A leucine on one helix of the target, a DUF982 domain-containing protein from Mesorhizobium, lay where the first and third binding loops (CDR1 and CDR3) of a nanobody came together. All structures and binding effects described here were predicted by computation, and none was measured at the bench.

Target sequence: MQDQRFETPVRVALGKSGHTIYTVDRVAQAADILLNRWLASPGKKHTAARKACLSVLQRLGAVRHARKAFDEAAAEAGILVEHDPFG

Starting nanobody: QVQLQESGGGLVQPGGSLRLSCAASGFTSNIFAMSWVRQAPGEGREWVSSILDYFGTTYYADSVKGRFTIARDNVKNTLYLLMDSLKSDDTAVYYCARTDFLVDDFSPSWGQGTQVTVSS

That leucine, Leu35, was met by the binder's Ala33, Thr99, Phe101 and Phe106. Along the same target helix, Ala28, Gln29, Asp32 and Asn36 faced CDR2, while a second helix offered His46, Arg50, Lys51, Leu54 and Leu57. Each variant was made from the current lead, the best design up to that point, and compared with it.

Following F55S+V103G+F106L, predicted binding to the target was reduced. The binder's Phe55 had rested on target Leu54 and Leu57, Phe106 had lain among target Leu35, Pro42, His46 and Arg50, and the Val103 backbone had hydrogen-bonded to Arg50. The variant could not be placed reliably. Smaller side chains probably cost packing, although the loss could not be assigned to any one replacement.

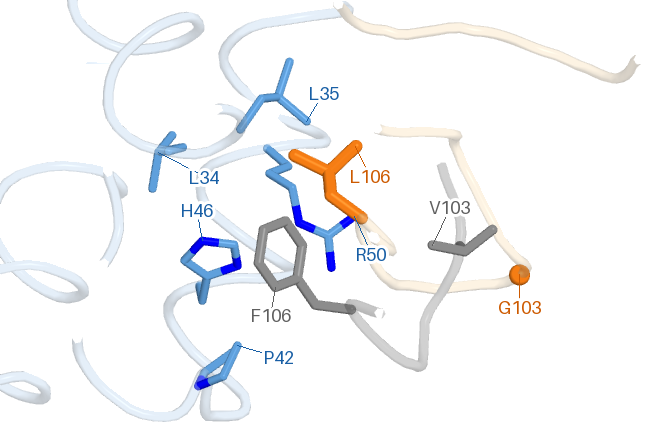
F106L and V103G laid onto the earlier pose near target Leu35, Pro42, His46 and Arg50, with old side chains gray, new ones orange and target residues blue. Only one of the repeated predictions is pictured each time, with dashes for its possible hydrogen bonds; only those that persist from model to model count as bonds in the text.

What F55D produced was weaker predicted binding. The CDR2 ring had covered target Leu54 and Leu57, and with aspartate there no dependable complex emerged. Leucines cannot compensate a carboxylate for the water it sheds on burial, which likely explained the result.

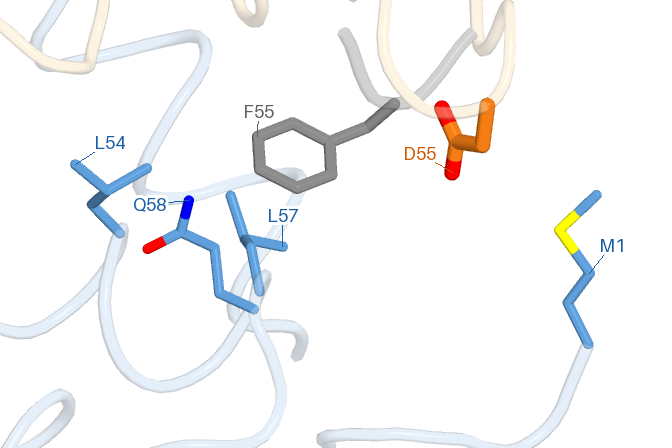
F55D beside target Leu54, Leu57 and Gln58.

When M34S+S50H+L52H was applied, contact with the target was expected to weaken. In the binder, Ser50 had hydrogen-bonded to target Asp32 and Asn36, Leu52 had touched Ala28, and Met34 had only grazed Asn36. The new binding mode was uncertain. The histidines may have crowded the helix, or losing a methionine that usually points into the nanobody core may have loosened CDR1.

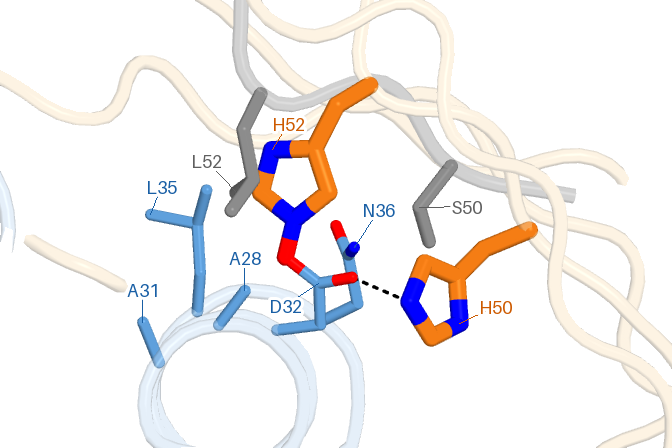
S50H and L52H near target Ala28, Asp32 and Asn36.

Y59F seemed to enhance predicted affinity greatly, and this variant became the current lead. Tyr59 in CDR2 had hydrogen-bonded to the backbone of target Ala28 and Gln29. Phenylalanine gave that up but still lay against Ala28, Gln29 and Asp32, and the binder's Ile31 gained contact with target Leu54. A hydrogen bond helps only when it repays the cost of leaving water, and perhaps this hydroxyl did not.

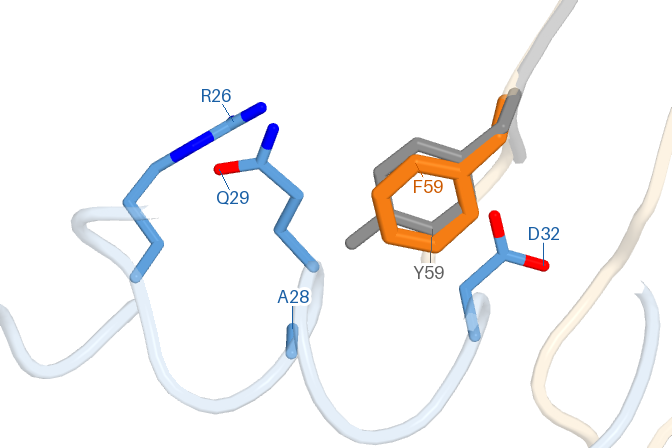
Y59F against target Ala28, Gln29 and Asp32.

Following F106Q, computed binding was sharply reduced. The CDR3 ring had filled the space among target Leu35, Pro42, His46 and Arg50, whereas glutamine only brushed Pro42 and Arg50. A flexible, polar amide was apparently a poor substitute for a broad nonpolar face.

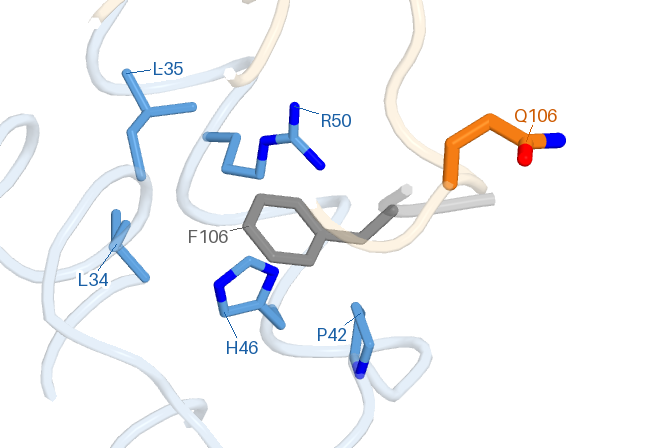
F106Q among target Leu35, Pro42, His46 and Arg50.

What F106S produced was much weaker modelled binding. Serine lost the ring's contact with target Leu35 and scarcely reached Pro42, His46 or Arg50. So short a side chain presumably left most of this hollow unfilled.

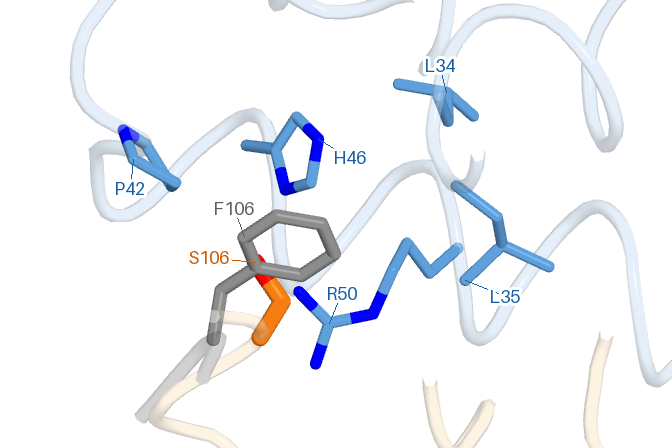
F106S with target Leu35, Pro42, His46 and Arg50.

With I31L+F59Y+F106L applied, the hold on the target was predicted to weaken markedly. The replaced residues had lain against target Leu54, the Ala28 patch and the Pro42 hollow, respectively, and no trustworthy arrangement was found afterward. Restoring Tyr59 reversed a favorable replacement and plausibly contributed, but the shares could not be separated.

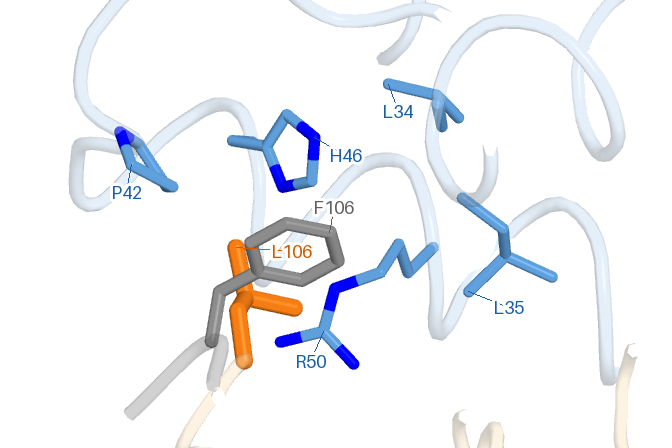
F106L, from I31L+F59Y+F106L, near target Leu35, Pro42, His46 and Arg50.

F106L alone appeared to diminish predicted affinity greatly. Leucine still pressed against target His46 and Arg50 but no longer against Leu35 or Pro42. Taken with glutamine and serine, this suggested that being hydrophobic was not enough, and that the position needed the reach and flat shape of the ring.

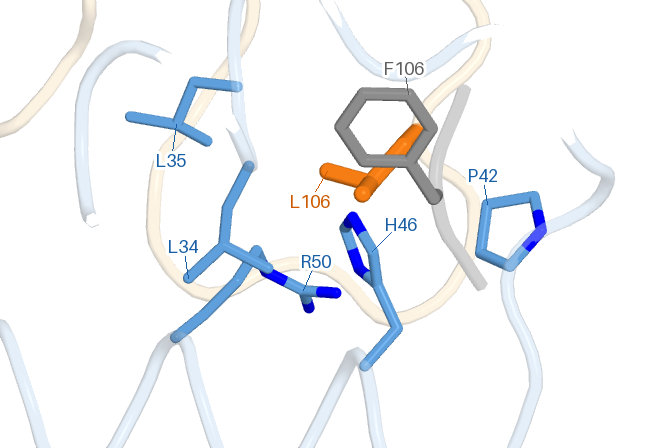
F106L alone among target Leu35, Pro42, His46 and Arg50.

Following T57R+D100F+F101Y, predicted binding fell steeply. The binder's Thr57 and Asp100 had hardly touched the target, but Phe101 had nestled against target Ala31, Leu35 and Leu54, with its backbone bonded to Arg50. The variant had no well-defined placement. A hydroxyl in that nonpolar patch could have been costly, as could the added bulk at the other positions.

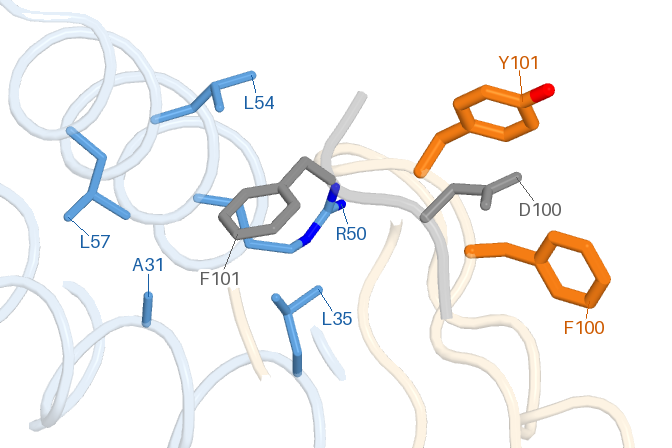
F101Y and D100F laid onto the earlier pose near target Ala31, Leu35, Arg50 and Leu54.

What L52P produced was far weaker computed binding. Leu52 of CDR2 had leaned on target Ala28, and the proline variant could not be positioned with confidence. Proline restricts the backbone and lacks an amide hydrogen, so it may have distorted the loop as well as removing that contact.

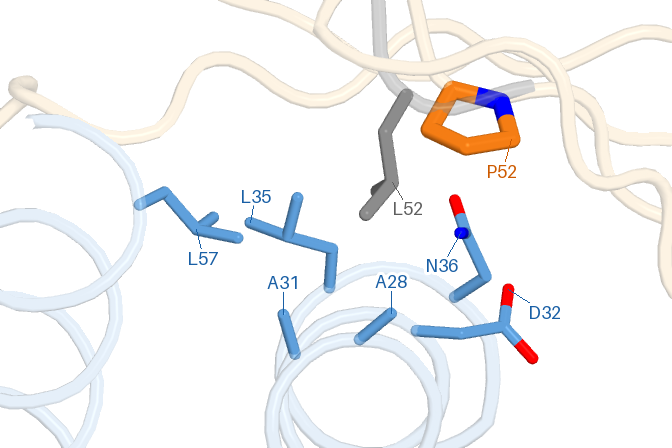
L52P near target Ala28, Ala31 and Asp32.

When F59R was applied, the interaction was expected to weaken greatly. The binder's Phe59 had lain across target Ala28, Gln29 and Asp32. Arginine might have looked like a partner for Asp32, yet no convincing complex formed. This surface seemed to reward a nonpolar ring more than a complementary charge.

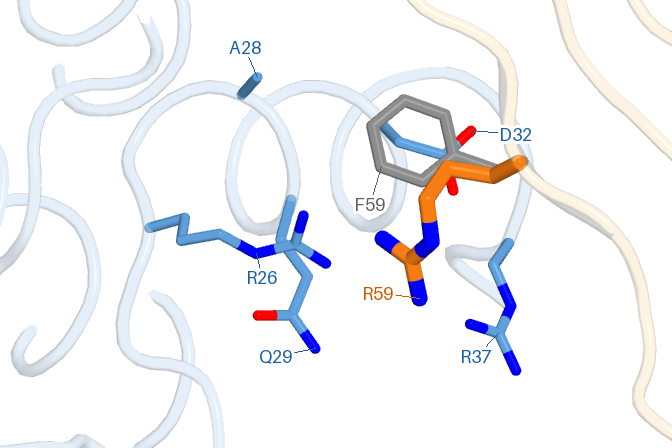
F59R laid onto the earlier pose near target Arg26, Ala28, Gln29, Asp32 and Arg37.

F101R seemed to diminish modelled affinity severely. The CDR3 ring had bridged the two target helices through Ala31, Leu35 and Leu54, and the arginine variant gave no reliable structure of the complex. Burying a positive charge among those nonpolar residues, close to target Arg50, was probably unfavorable.

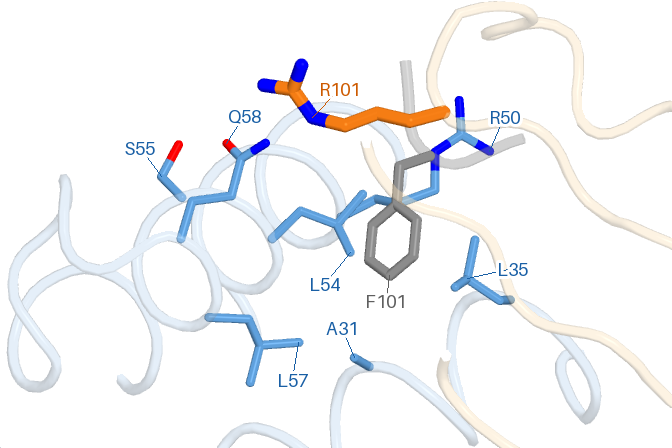
F101R near target Ala31, Leu35, Arg50 and Leu54.

Following A33E, predicted binding was greatly reduced. Ala33 in CDR1 had sat directly against target Leu35, and with glutamate the binding geometry was unresolved. The likely difficulty was fitting a longer, charged side chain into a space that had held a methyl group, near the like charge of target Asp32.

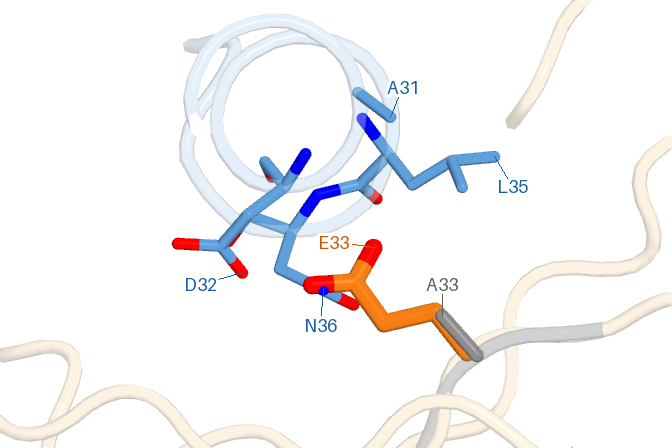
A33E laid onto the earlier pose near target Ala31, Asp32, Leu35 and Asn36.

What I31W+T99W+F106T produced was much weaker computed binding. The binder's Trp31 reached target Gln58 as well as Leu54, while Phe55 lost its own contact with Gln58. Trp99 stayed against target Leu35 but lacked threonine's hydrogen bond to that residue's backbone, and Thr106 kept only Pro42 of the ring's former partners. Given the single replacements at 106, the emptied hollow was a likely contributor, though the tryptophans may also have hurt.

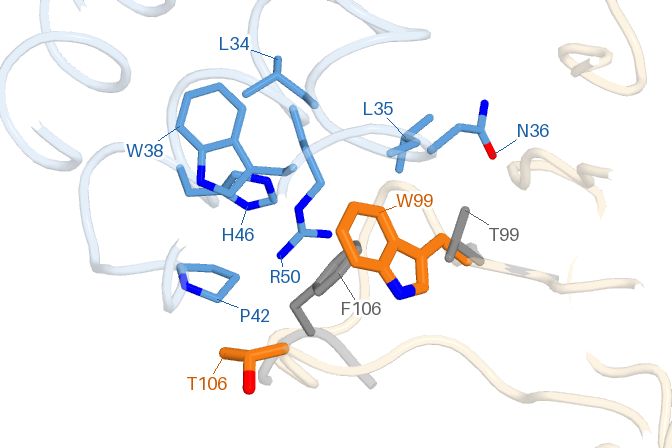
F106T and T99W near target Leu35, Asn36, Pro42, His46 and Arg50.

When D53W was applied, binding was expected to strengthen, and the variant became the current lead. Neither aspartate nor tryptophan at this CDR2 position made lasting contact with the target. Elsewhere, the binder's Thr57 settled against target Ala28 and Thr99 gained a hydrogen bond to target Asn36, while Phe55 lost touch with Gln58. Direct contacts did not explain the gain, which may have come from a shift in loop shape.

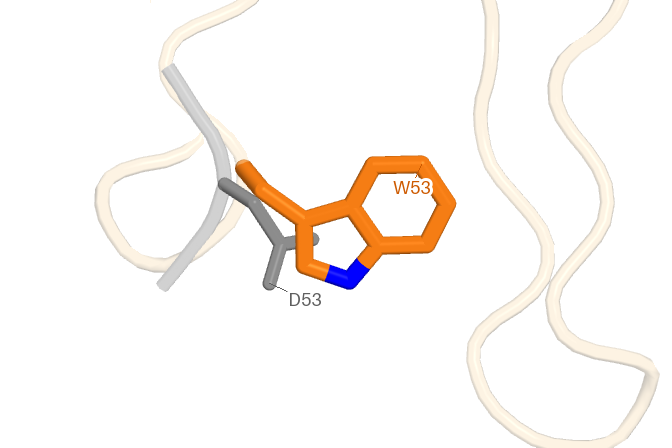
D53W, with no target residue near enough to be drawn.

S35R+L52I+F101L seemed to diminish predicted affinity greatly. The binder's Arg35 added hydrogen bonds to target Asn36 and the backbone of Leu35 and Asn36, and Ile52 stayed against Ala28. Salt bridges also appeared from binder Glu43 and Asp104 to target Lys16 and Lys51, respectively. However, Leu101 missed target Ala31 and Leu57, which the ring reached in the current lead. Binder Ser50 and Thr99 lost their hydrogen bonds to Asn36, and Thr57 left Ala28. The new polar contacts apparently could not make up for what had gone.

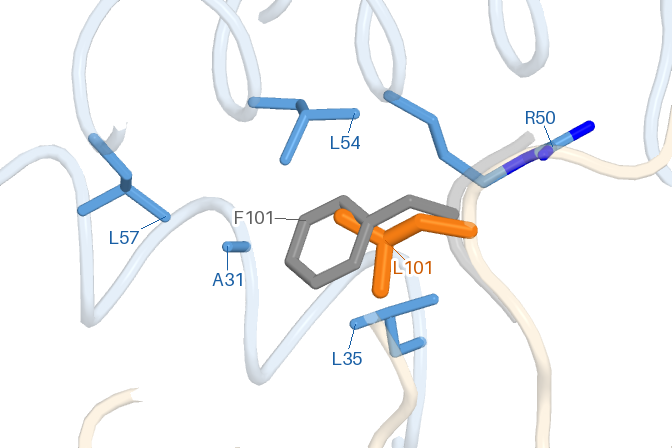
F101L near target Ala31, Leu35, Arg50, Leu54 and Leu57.

Following S50R+F101A+F106E, modelled binding dropped sharply. The variant removed both CDR3 rings around target Leu35, along with the serine that had bonded to target Asp32 and Asn36, and its placement was uncertain. Although the new charges could in principle have paired with target Asp32 and Arg50, the lost fit probably mattered more.

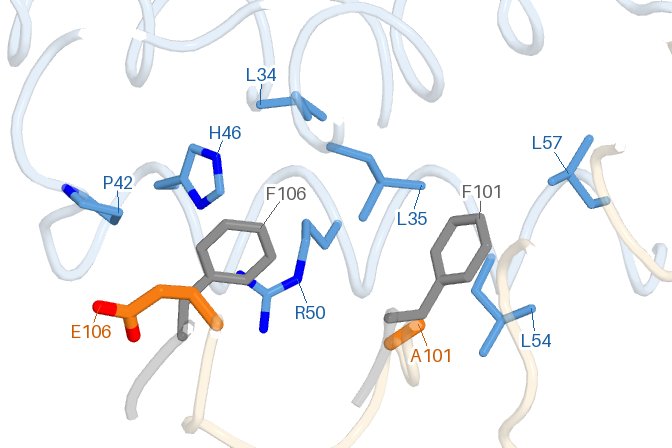
F101A and F106E near target Leu35, Pro42, His46, Arg50 and Leu54.

What I31T produced was far weaker predicted binding. Ile31 in CDR1 had rested on target Leu54, and no dependable arrangement was found with threonine. A smaller, more polar side chain may have covered that leucine less well, at least with the rest of the current lead unchanged.

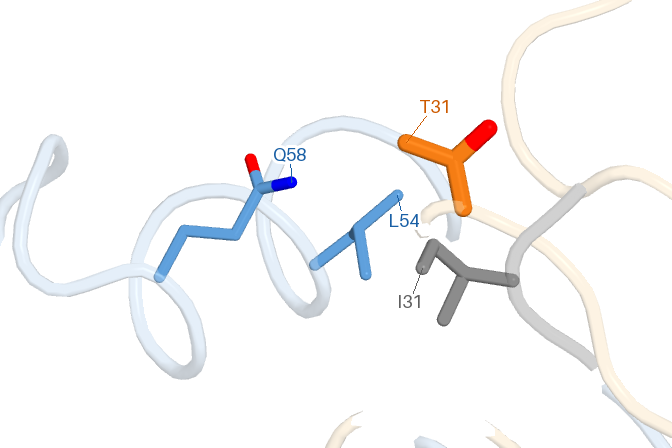
I31T beside target Leu54 and Gln58.

When I31T+A33S+D100T was applied, binding was expected to strengthen, and this variant became the current lead. Thr31 lay against target Leu54, Ser33 kept the contact with target Leu35 and added a hydrogen bond to Asn36, and Thr100, like the aspartate, only skimmed Leu35 and Arg50. Binder Phe55 and Leu102 picked up target Gln58 and Lys51, respectively, while Thr57 left Ala28. Because I31T alone had fared so poorly, its effect evidently depended on its companions. The serine's new bond was a plausible source of the gain, but no variant separated it from D100T.

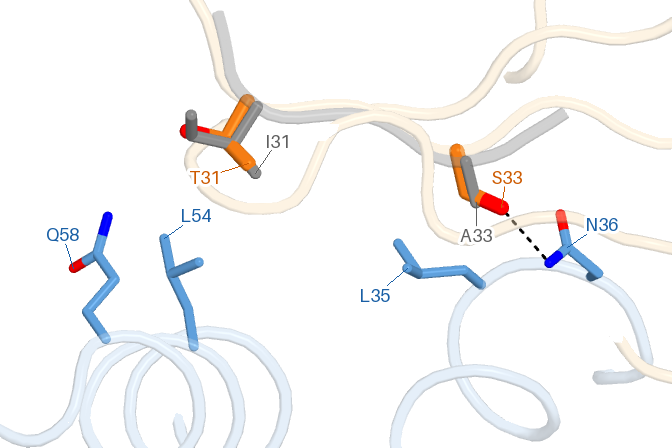
A33S and I31T near target Leu35, Asn36, Leu54 and Gln58.

That variant was the best overall, carrying I31T+A33S+D53W+Y59F+D100T relative to the start. Its interface was modelled with confidence, and its predicted binding was far better than that of the starting nanobody.

Final nanobody: QVQLQESGGGLVQPGGSLRLSCAASGFTSNTFSMSWVRQAPGEGREWVSSILWYFGTTFYADSVKGRFTIARDNVKNTLYLLMDSLKSDDTAVYYCARTTFLVDDFSPSWGQGTQVTVSS

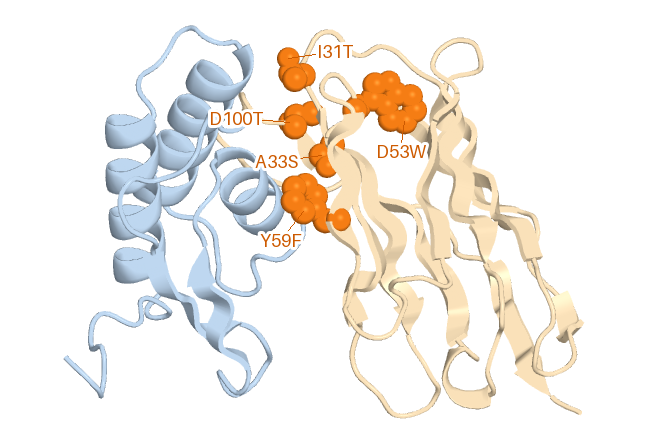
The whole final complex, with the target pale blue, the binder pale orange and the side chains that differ from the start as orange spheres.

What the predictions favored against this target was a set of nonpolar rings on the binder. Phe106 filled the hollow among target Leu35, Pro42, His46 and Arg50, Phe101 spanned the two helices, Phe55 covered target Leu54 and Leu57, and Phe59 lay across Ala28, Gln29 and Asp32, where it did better than tyrosine. Between the rings, the best design used small hydroxyl-bearing side chains at binder positions 33, 50 and 99 to hydrogen-bond with target Asn36. Tryptophan was preferred to aspartate at binder position 53, apparently indirectly, and threonine at 31 was acceptable only alongside other replacements. The predictions argued against shrinking the rings, against charges at binder positions 33, 55, 59 and 101, against proline at 52, and against trading close nonpolar fit for extra polar contacts.